A tryptophan on a loop of the target, a DinB-like domain-containing protein from a Heimdallarchaeota archaeon, marks one side of the site that this nanobody covers. All structures and binding effects described here are model predictions, and experiments might show something different.

Target sequence: MTEEIKKNAGITQNLQFLFGQLEETRGRLLNLLSKIPEEIIDKTPDDKSIESIATLLDHIAAVEWSWIFEDIDGEKMGEEWKYAFALRSWSEVKQRTGKSLSFYLDQLNKVRKQIITRITKMNQDDRERIVGQEKQKYTIEWILYHLNHHEAQHHGQISILNRLFNENS

Starting nanobody: QVQLVESGGGLVQAGGSLRLSCAASGITFYRDIVGWYRQAPGKERELVAGIISRNRFTYYADSVKGRFTISRDNAKNTVYLQMNSLKPEDTAVYYCAARSVDDPRTLYWGQGTQVTVSS

This is the structural model for those sequences.
Amino acid sequence: MTEEIKKNAGITQNLQFLFGQLEETRGRLLNLLSKIPEEIIDKTPDDKSIESIATLLDHIAAVEWSWIFEDIDGEKMGEEWKYAFALRSWSEVKQRTGKSLSFYLDQLNKVRKQIITRITKMNQDDRERIVGQEKQKYTIEWILYHLNHHEAQHHGQISILNRLFNENS
Amino acid sequence: QVQLVESGGGLVQAGGSLRLSCAASGITFYRDIVGWYRQAPGKERELVAGIISRNRFTYYADSVKGRFTISRDNAKNTVYLQMNSLKPEDTAVYYCAARSVDDPRTLYWGQGTQVTVSS
Repeated sequence: MTEEIKKNAGITQNLQFLFGQLEETRGRLLNLLSKIPEEIIDKTPDDKSIESIATLLDHIAAVEWSWIFEDIDGEKMGEEWKYAFALRSWSEVKQRTGKSLSFYLDQLNKVRKQIITRITKMNQDDRERIVGQEKQKYTIEWILYHLNHHEAQHHGQISILNRLFNENS
Repeated sequence: QVQLVESGGGLVQAGGSLRLSCAASGITFYRDIVGWYRQAPGKERELVAGIISRNRFTYYADSVKGRFTISRDNAKNTVYLQMNSLKPEDTAVYYCAARSVDDPRTLYWGQGTQVTVSS
């Protein structure tokens, strides 16, 4: 009757639960994306109120990578990701277009595999770390919660874009 | 409550320099996009320069490339715009604005600081 999430010896019980939530949220996003035709992923509303589906998928991947590797490990994100953060506020920075949906799905998958590998290799000192600067401090648990929340919010935006542009929705 | 306070504006001769500051309270510039915008009389507000606080990616409008430099001081929770080789056409009210990289819904604005470049 009940499915069990496979425990990972390198992850605490709370992190395993947050991981399960991340996987469920990704599953729901992938299910939505399976219904989205290629020809709408670069479309934006005329008033520019929401970025395109493609840009939001880039953004999800970029934010996920950034929290894990920039904030925890101090790695530097490549300049090629600049457009994923520019969004509406920096209208002069050009967004990636003309890529297939599978390009973005592969990118999401590659980033997710990297963060899973990184988190499962964390020792106790890593898991107890508090990251951040100045007056904003975060636990690893908070970061996983936030990434789950962040992806779910953009899933909602992608769902709206699909309803707006998909003739079969 | 979030407040952004600009300072450093003033009157300067063409070819001169000014450094603008944007100090924040109520938020920490950690994972924020901070931008400097300007508005000349009778014109629309335009983005001049921007910085993502966390990874320091920057943007500059073509009209200011090579003359203006945006930077971030993490310890002071402040973003700077160094403006060199100023021209009369740089005359405007300069505004600081910020929003989260992760959630772009909220955009906070400062009250602005006047920059006047005389010939």

Residues are numbered sequentially along each chain, not by an antibody scheme. The tryptophan, W90, lies against binder residues I33, L47, I52 and Y59. Nearby, target F85 and L87 offer more nonpolar surface, while the stretch from M77 to K82 holds binder F57. Binder R31 and R54 pair with the acidic target residue D71, and binder D102 reaches target H146 and H150. Each candidate is built on the best design so far, called the reference, and compared with it.

## Candidate 1: I33W/F57H

I33W/F57H, in CDR1 and CDR2, is predicted to destabilize the complex greatly. In the reference, I33 rests on target W90 and F57 on target M77, G78, E79 and K82. The candidate cannot be placed reliably, so its contacts are unknown. Crowding by the tryptophan and a poorer fit for the polar histidine are both plausible.

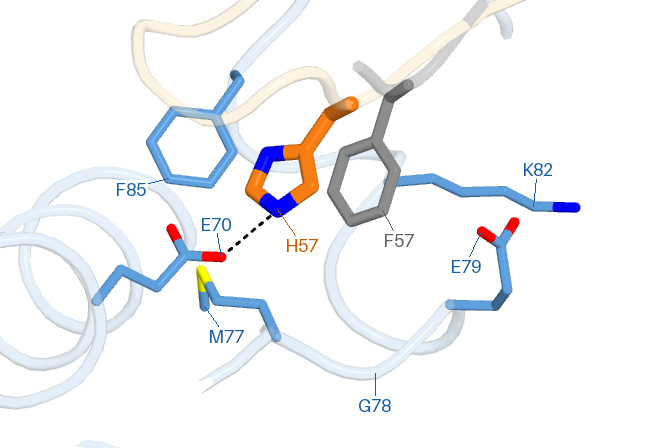
F57H beside target M77, G78, E79 and K82, with the old side chain gray, the new one orange and target residues blue. Each close-up shows one of several predicted models, with close polar atoms joined by dashes; only those that persist from model to model count as bonds in the text.

## Candidate 2: F29L/V101N

F29L/V101N gives a large predicted loss. F29 in CDR1 has no lasting contact with the target, and V101 in CDR3 leans on target F85. No trustworthy pose emerges for the candidate, so contacts cannot tell which substitution does the damage.

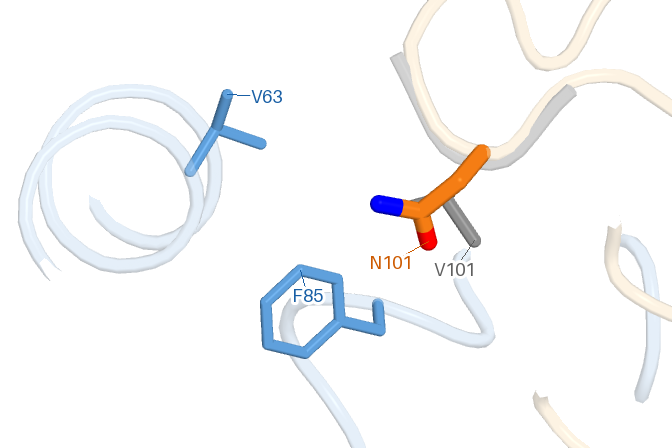
V101N near target V63 and F85.

## Candidate 3: P104T/R105V

The CDR3 pair P104T/R105V is predicted to stabilize the complex and is carried forward. T104 keeps the proline's contact with target L87 and adds a hydrogen bond to target Q157. R105 sits close to target R88, another positive charge, whereas V105 makes no persistent contact. The added bond and the relief of repulsion may both contribute.

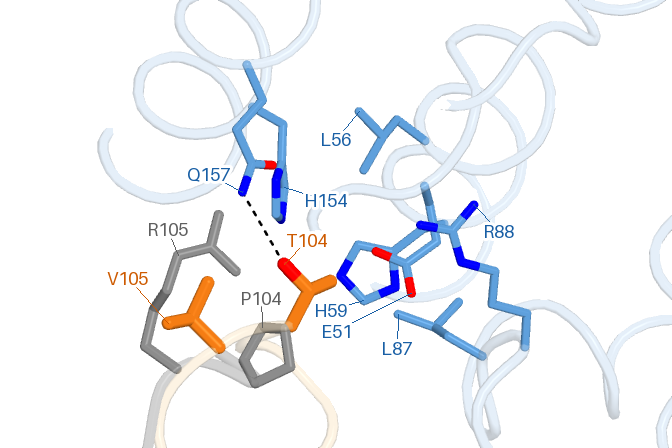
P104T/R105V with target L87, R88 and Q157.

## Candidate 4: G50Y/V101Y

With G50Y/V101Y, the result is a predicted loss. G50 in CDR2 only grazes target W90, while Y50 lies against W90 and V93. Y101 keeps target F85 and adds V63, along with hydrogen bonds to H59 and S66. However, binder T58 and Y59 lose their hydrogen bonds to target K82, which suggests that the extra bulk displaces this part of CDR2.

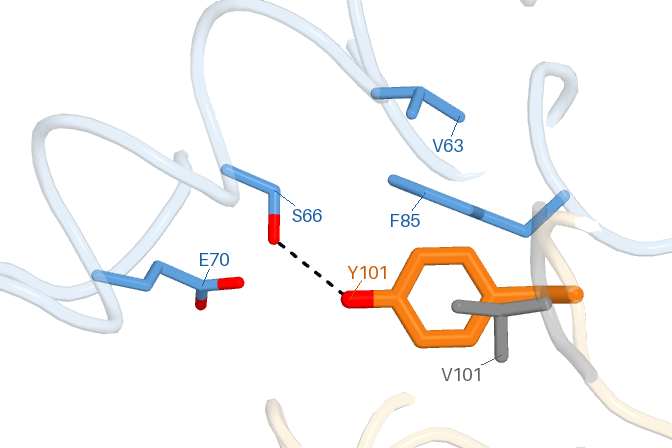
V101Y among target V63, S66, E70 and F85.

## Candidate 5: F57Q/Y59I

F57Q/Y59I, both in CDR2, is predicted to destabilize the complex severely. F57 covers target G78, E79, K82 and F85, but Q57 merely brushes E79 and K82. I59 retains target W90 and V93 while giving up the tyrosine's contacts with A86 and K82, including a hydrogen bond to the K82 backbone. The two rings probably supply a reach and breadth that the smaller side chains lack.

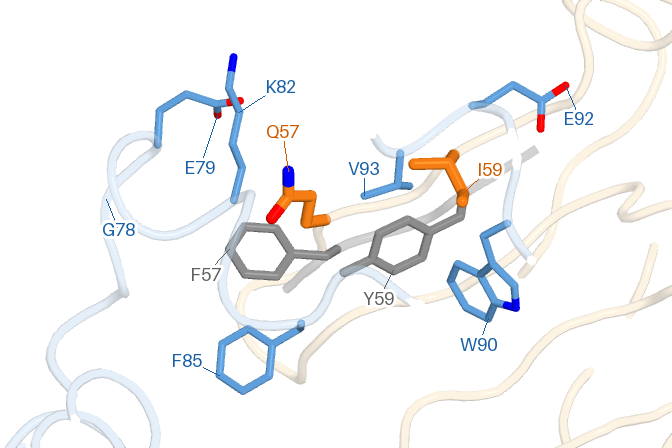
F57Q/Y59I with target E79, K82, F85, W90 and V93.

## Candidate 6: I52N/R56G

I52N/R56G, also in CDR2, brings a predicted gain, and both substitutions join the reference. The local contacts do not explain it: N52 has less contact with target F85 than I52, and G56 gives up a salt bridge to target E70. Elsewhere, binder F57 picks up target M77 and binder R99 picks up target L87, so a more flexible loop may help the binder settle.

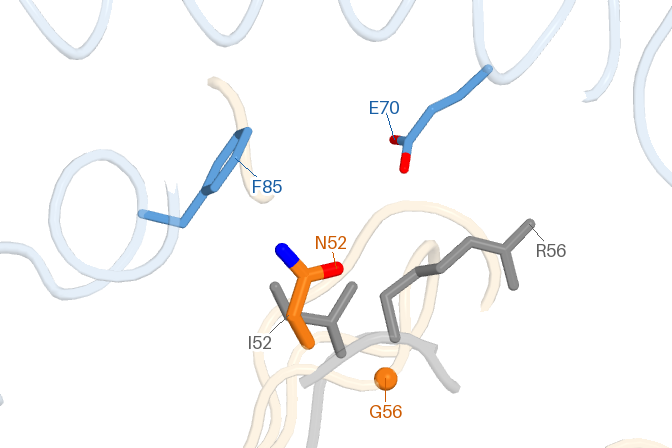
I52N/R56G beside target E70 and F85.

## Candidate 7: G50M/F57Y

G50M/F57Y produces a large predicted loss. M50 reaches target W90, but Y57 holds none of the phenylalanine's contacts, and binder T58 and Y59 lose their hydrogen bonds to target K82. Either the added hydroxyl or the new side chain at position 50 could be lifting CDR2 away.

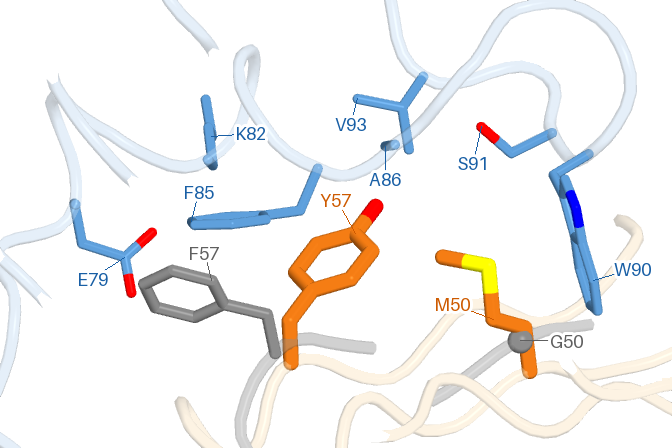
G50M/F57Y with target E79, K82, F85 and W90.

## Candidate 8: R31I/F57E

R31I/F57E is predicted to destabilize the complex strongly. In the reference, R31 of CDR1 hydrogen-bonds to target S66, lies on W67 and forms a salt bridge with D71. Isoleucine can supply neither polar interaction, and E57 would bring a negative charge near target E79. Both explanations are tentative, since the candidate has no dependable pose.

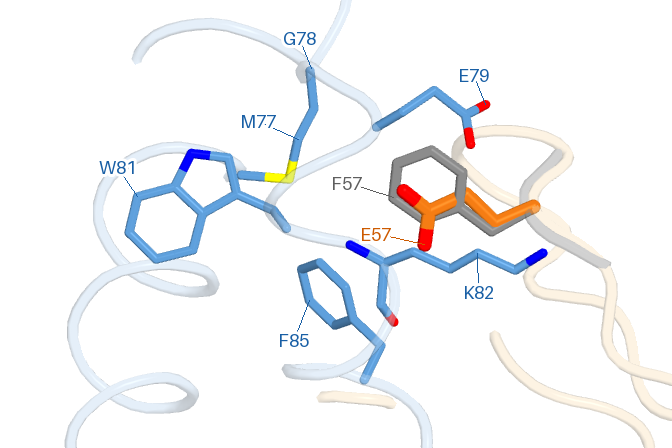
F57E laid onto the earlier design's pose, near target M77, E79, K82 and F85.

## Candidate 9: R31L/R99L

For R31L/R99L, the predicted loss is large. L31 lets go of target S66, W67 and D71. In CDR3, R99 donates hydrogen bonds to the backbone of target F85 and L87, whereas L99 only skims L87. The nanobody shifts, and its Y30 loses a hydrogen bond to target D71. One or both arginines probably help fix its orientation.

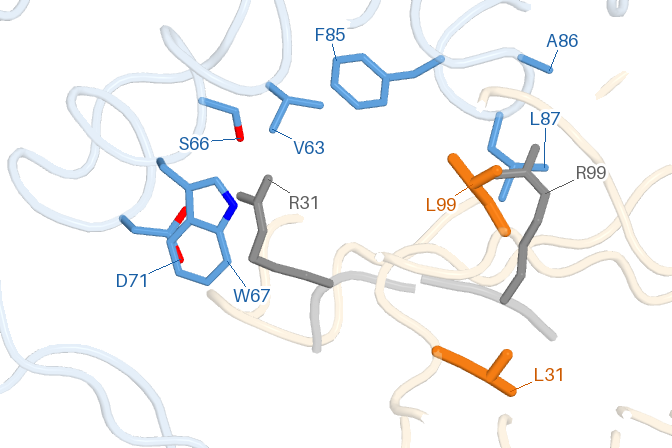
R31L/R99L with target S66, W67, D71, F85 and L87.

## Candidate 10: I33L/N55Y

I33L/N55Y is predicted to destabilize the complex by a wide margin. L33 keeps target W90 but loses the isoleucine's contact with F85. In CDR2, Y55 turns a glancing approach into packing on target E70 and a hydrogen bond to S66. Binder R54 stops packing against E70 and binder T58 loses its bond to target K82, so the new contacts may come at the neighbors' expense.

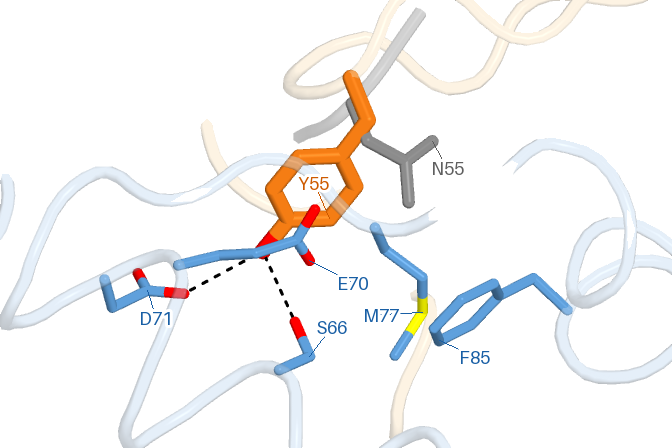
N55Y near target S66, E70 and D71.

## Candidate 11: G50I/F57R

G50I/F57R leads to a large predicted loss. I50 meets target W90, and R57 trades the ring's broad packing for a salt bridge with target E79 and a hydrogen bond to the M77 backbone. The bonds from binder T58 and Y59 to target K82 disappear again. A matched charge pair apparently cannot offset the combination of a lost ring and a filled position 50.

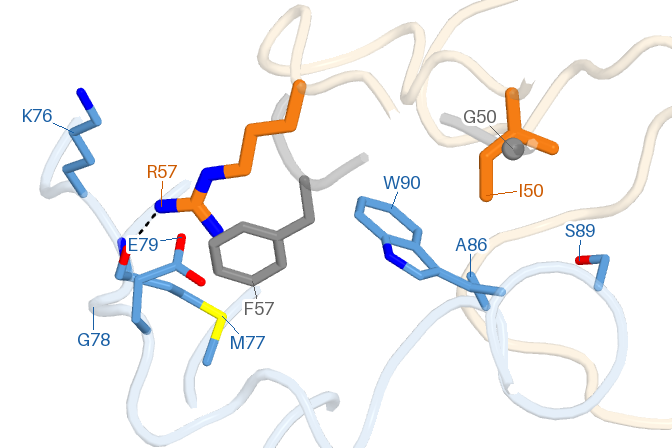
G50I/F57R with target M77, E79 and W90.

## Candidate 12: D32K/V101N

D32K/V101N is predicted to stabilize the complex and becomes the new reference. In CDR1, D32 has no regular partner and K32 just reaches target Q136. N101 packs against target F85, which V101 by now touches only lightly. These small changes explain little, although a positive charge may suit a site that includes E70 and D71. V101N also appears in candidate 2, so that loss probably reflects F29L or the earlier background.

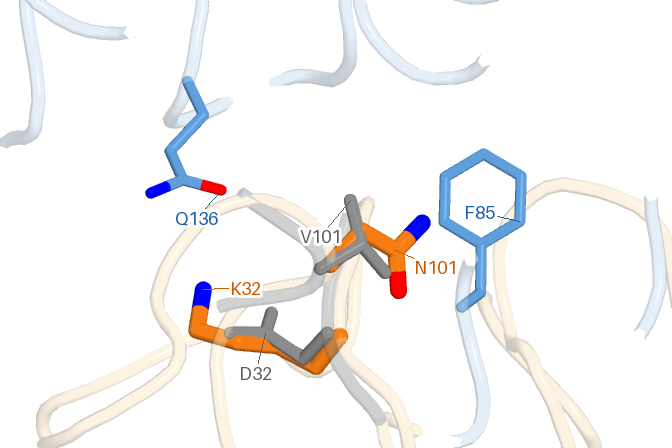
D32K/V101N with target F85 and Q136.

## Candidate 13: R99K/S100D

R99K/S100D, in CDR3, leaves predicted stability about the same and is not kept. K99 stays on target L87 without the arginine's hydrogen bonds to the target backbone, and position 100 engages the target as neither serine nor aspartate. A long, positive side chain may be enough at position 99.

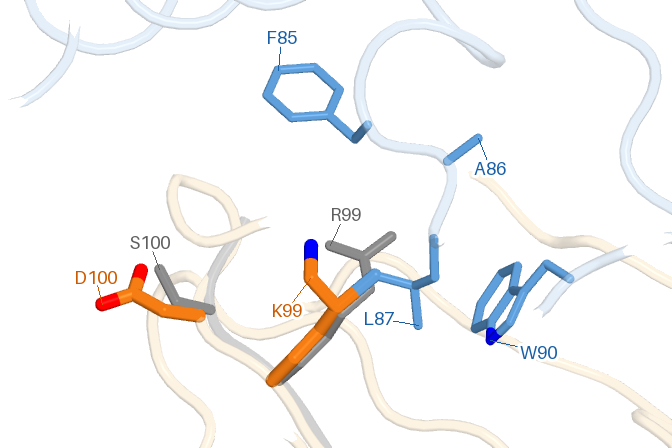
R99K/S100D near target F85, A86, L87 and W90.

## Candidate 14: T106F/L107Q

T106F/L107Q, at the end of CDR3, yields neither a predicted gain nor a loss, so the reference stands. Unlike the threonine, F106 reaches target L87 and W90, while position 107 stays out of contact. Why the added nonpolar packing brings no benefit is unclear from the contacts.

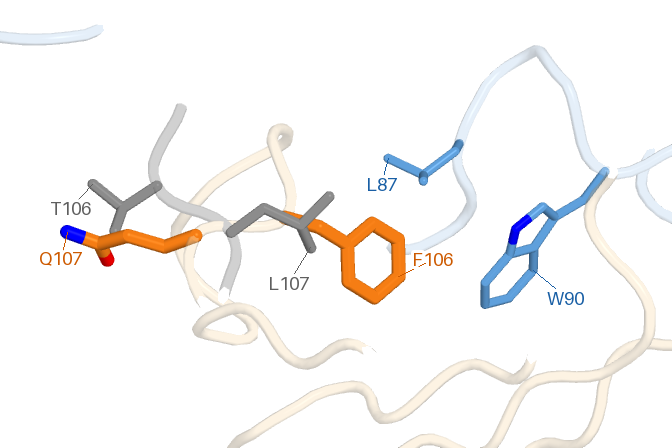
T106F/L107Q by target L87 and W90, with the old binder laid onto the new pose.

## Candidate 15: R99K/N101I

With R99K/N101I, predicted stability is essentially unchanged, and neither substitution is adopted. K99 again keeps target L87 and drops the hydrogen bonds. I101 rests on target F85 as N101 does, suggesting that this contact does not depend on the amide.

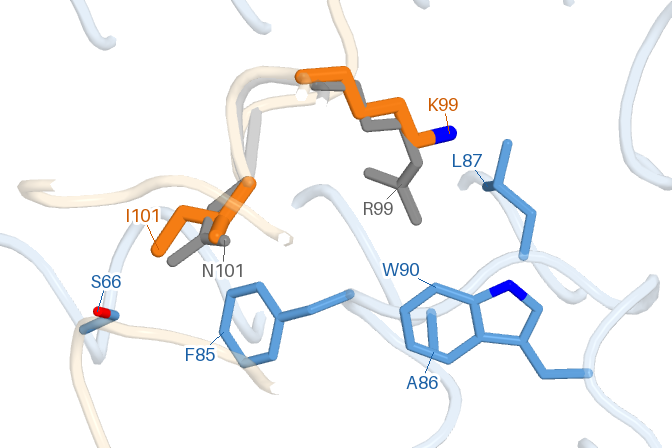
R99K/N101I with target S66, F85 and L87.

## Candidate 16: R99K/T106F

R99K/T106F is predicted to be roughly neutral and is set aside. Here K99 keeps a hydrogen bond to the backbone of target F85 but loses L87, and F106 adds contact with target W90. As in candidate 14, the extra ring seems tolerated without being needed.

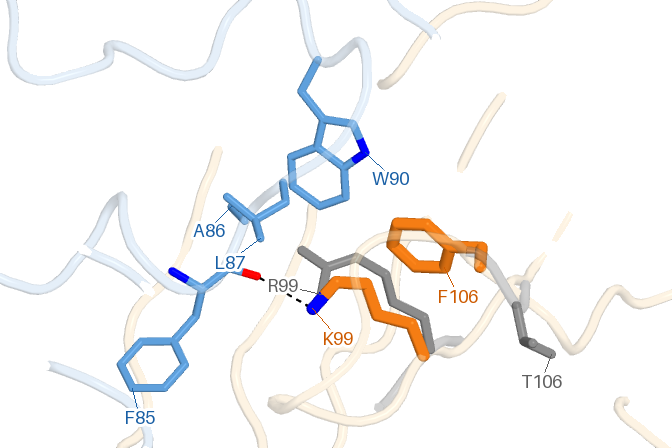
R99K/T106F beside target F85, L87 and W90.

## Candidate 17: R99K/L107Q

R99K/L107Q comes out about level in predicted stability, leaving the reference in place. K99 bonds to the backbone of target L87 but not F85, and approaches the positive charge of target R88. Q107, like the leucine, has no stable partner. The lysine's varying contacts across candidates suggest that it has several comparable placements.

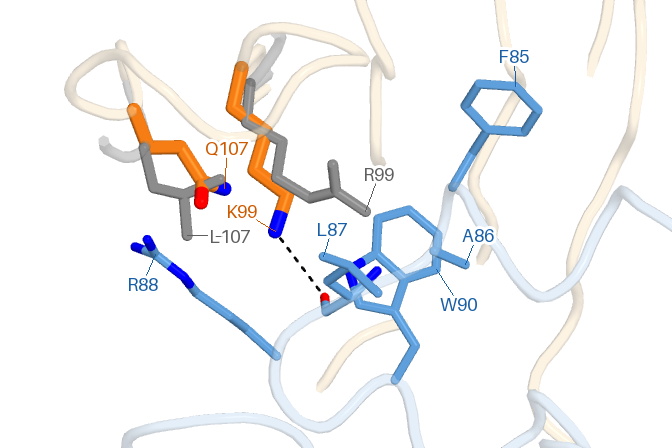
R99K/L107Q near target F85, L87 and R88.

## Candidate 18: G50Y/D103Y

G50Y/D103Y is predicted to destabilize the complex sharply. Y50 presses on target W90. In CDR3, D103 hardly reaches target Q153, whereas Y103 lies across H146, H150 and Q153. Meanwhile, binder R31, R54 and T58 lose their hydrogen bonds to target S66, E70 and K82, respectively. One or both rings probably push the binder out of its established fit.

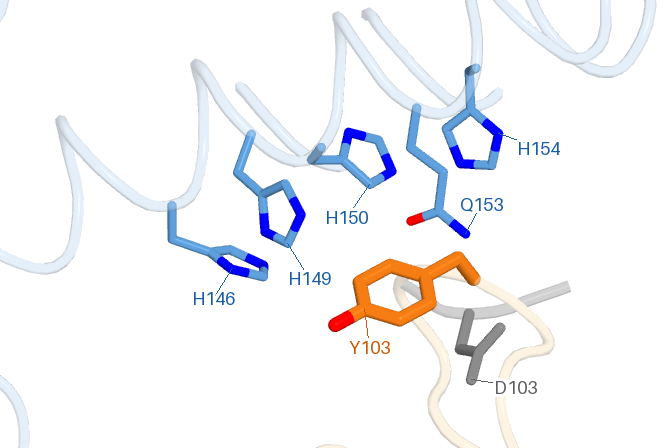
D103Y among target H146, H150 and Q153.

## The resulting design

The best design overall is candidate 12, which carries D32K/I52N/R56G/V101N/P104T/R105V. It shows a large predicted gain over the starting nanobody, and its interface is modelled with confidence.

Final sequence: QVQLVESGGGLVQAGGSLRLSCAASGITFYRKIVGWYRQAPGKERELVAGINSRNGFTYYADSVKGRFTISRDNAKNTVYLQMNSLKPEDTAVYYCAARSNDDTVTLYWGQGTQVTVSS

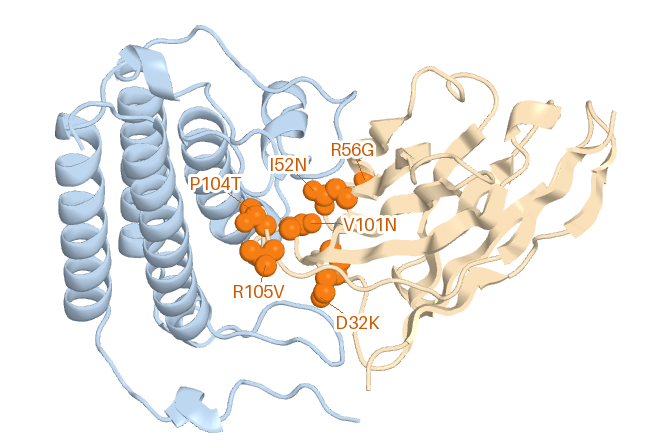
The whole final complex, with the target pale blue, the binder pale orange and the side chains that differ from the start as orange spheres.

## What this target wants from a binder

The predictions favor aromatic side chains in CDR2, with F57 against target M77, E79 and K82, and Y59 spanning target K82, A86, W90 and V93. Binder I33 and L47 add nonpolar packing around W90. The target's acidic E70 and D71 suit hydrogen-bond donors and positive charges, supplied by binder Y30, R31, R54 and N55.

In CDR3, the favored pattern is arginine or lysine at 99 beside target L87, and a modest side chain such as asparagine or isoleucine at 101 on target F85. Threonine at 104 bonds to target Q157, and an uncharged residue at 105 avoids repelling target R88. Binder D102 bonds to target H59, W67, H146, H150 and H154 and looks central, though no candidate tests it.

The predictions argue against enlarging binder G50 or replacing F57 or R31. Every such candidate is a predicted loss, although each carries a second substitution. Extra contacts from bulky residues are also disfavored when they cost existing hydrogen bonds, especially the one between the backbone of binder T58 and target K82.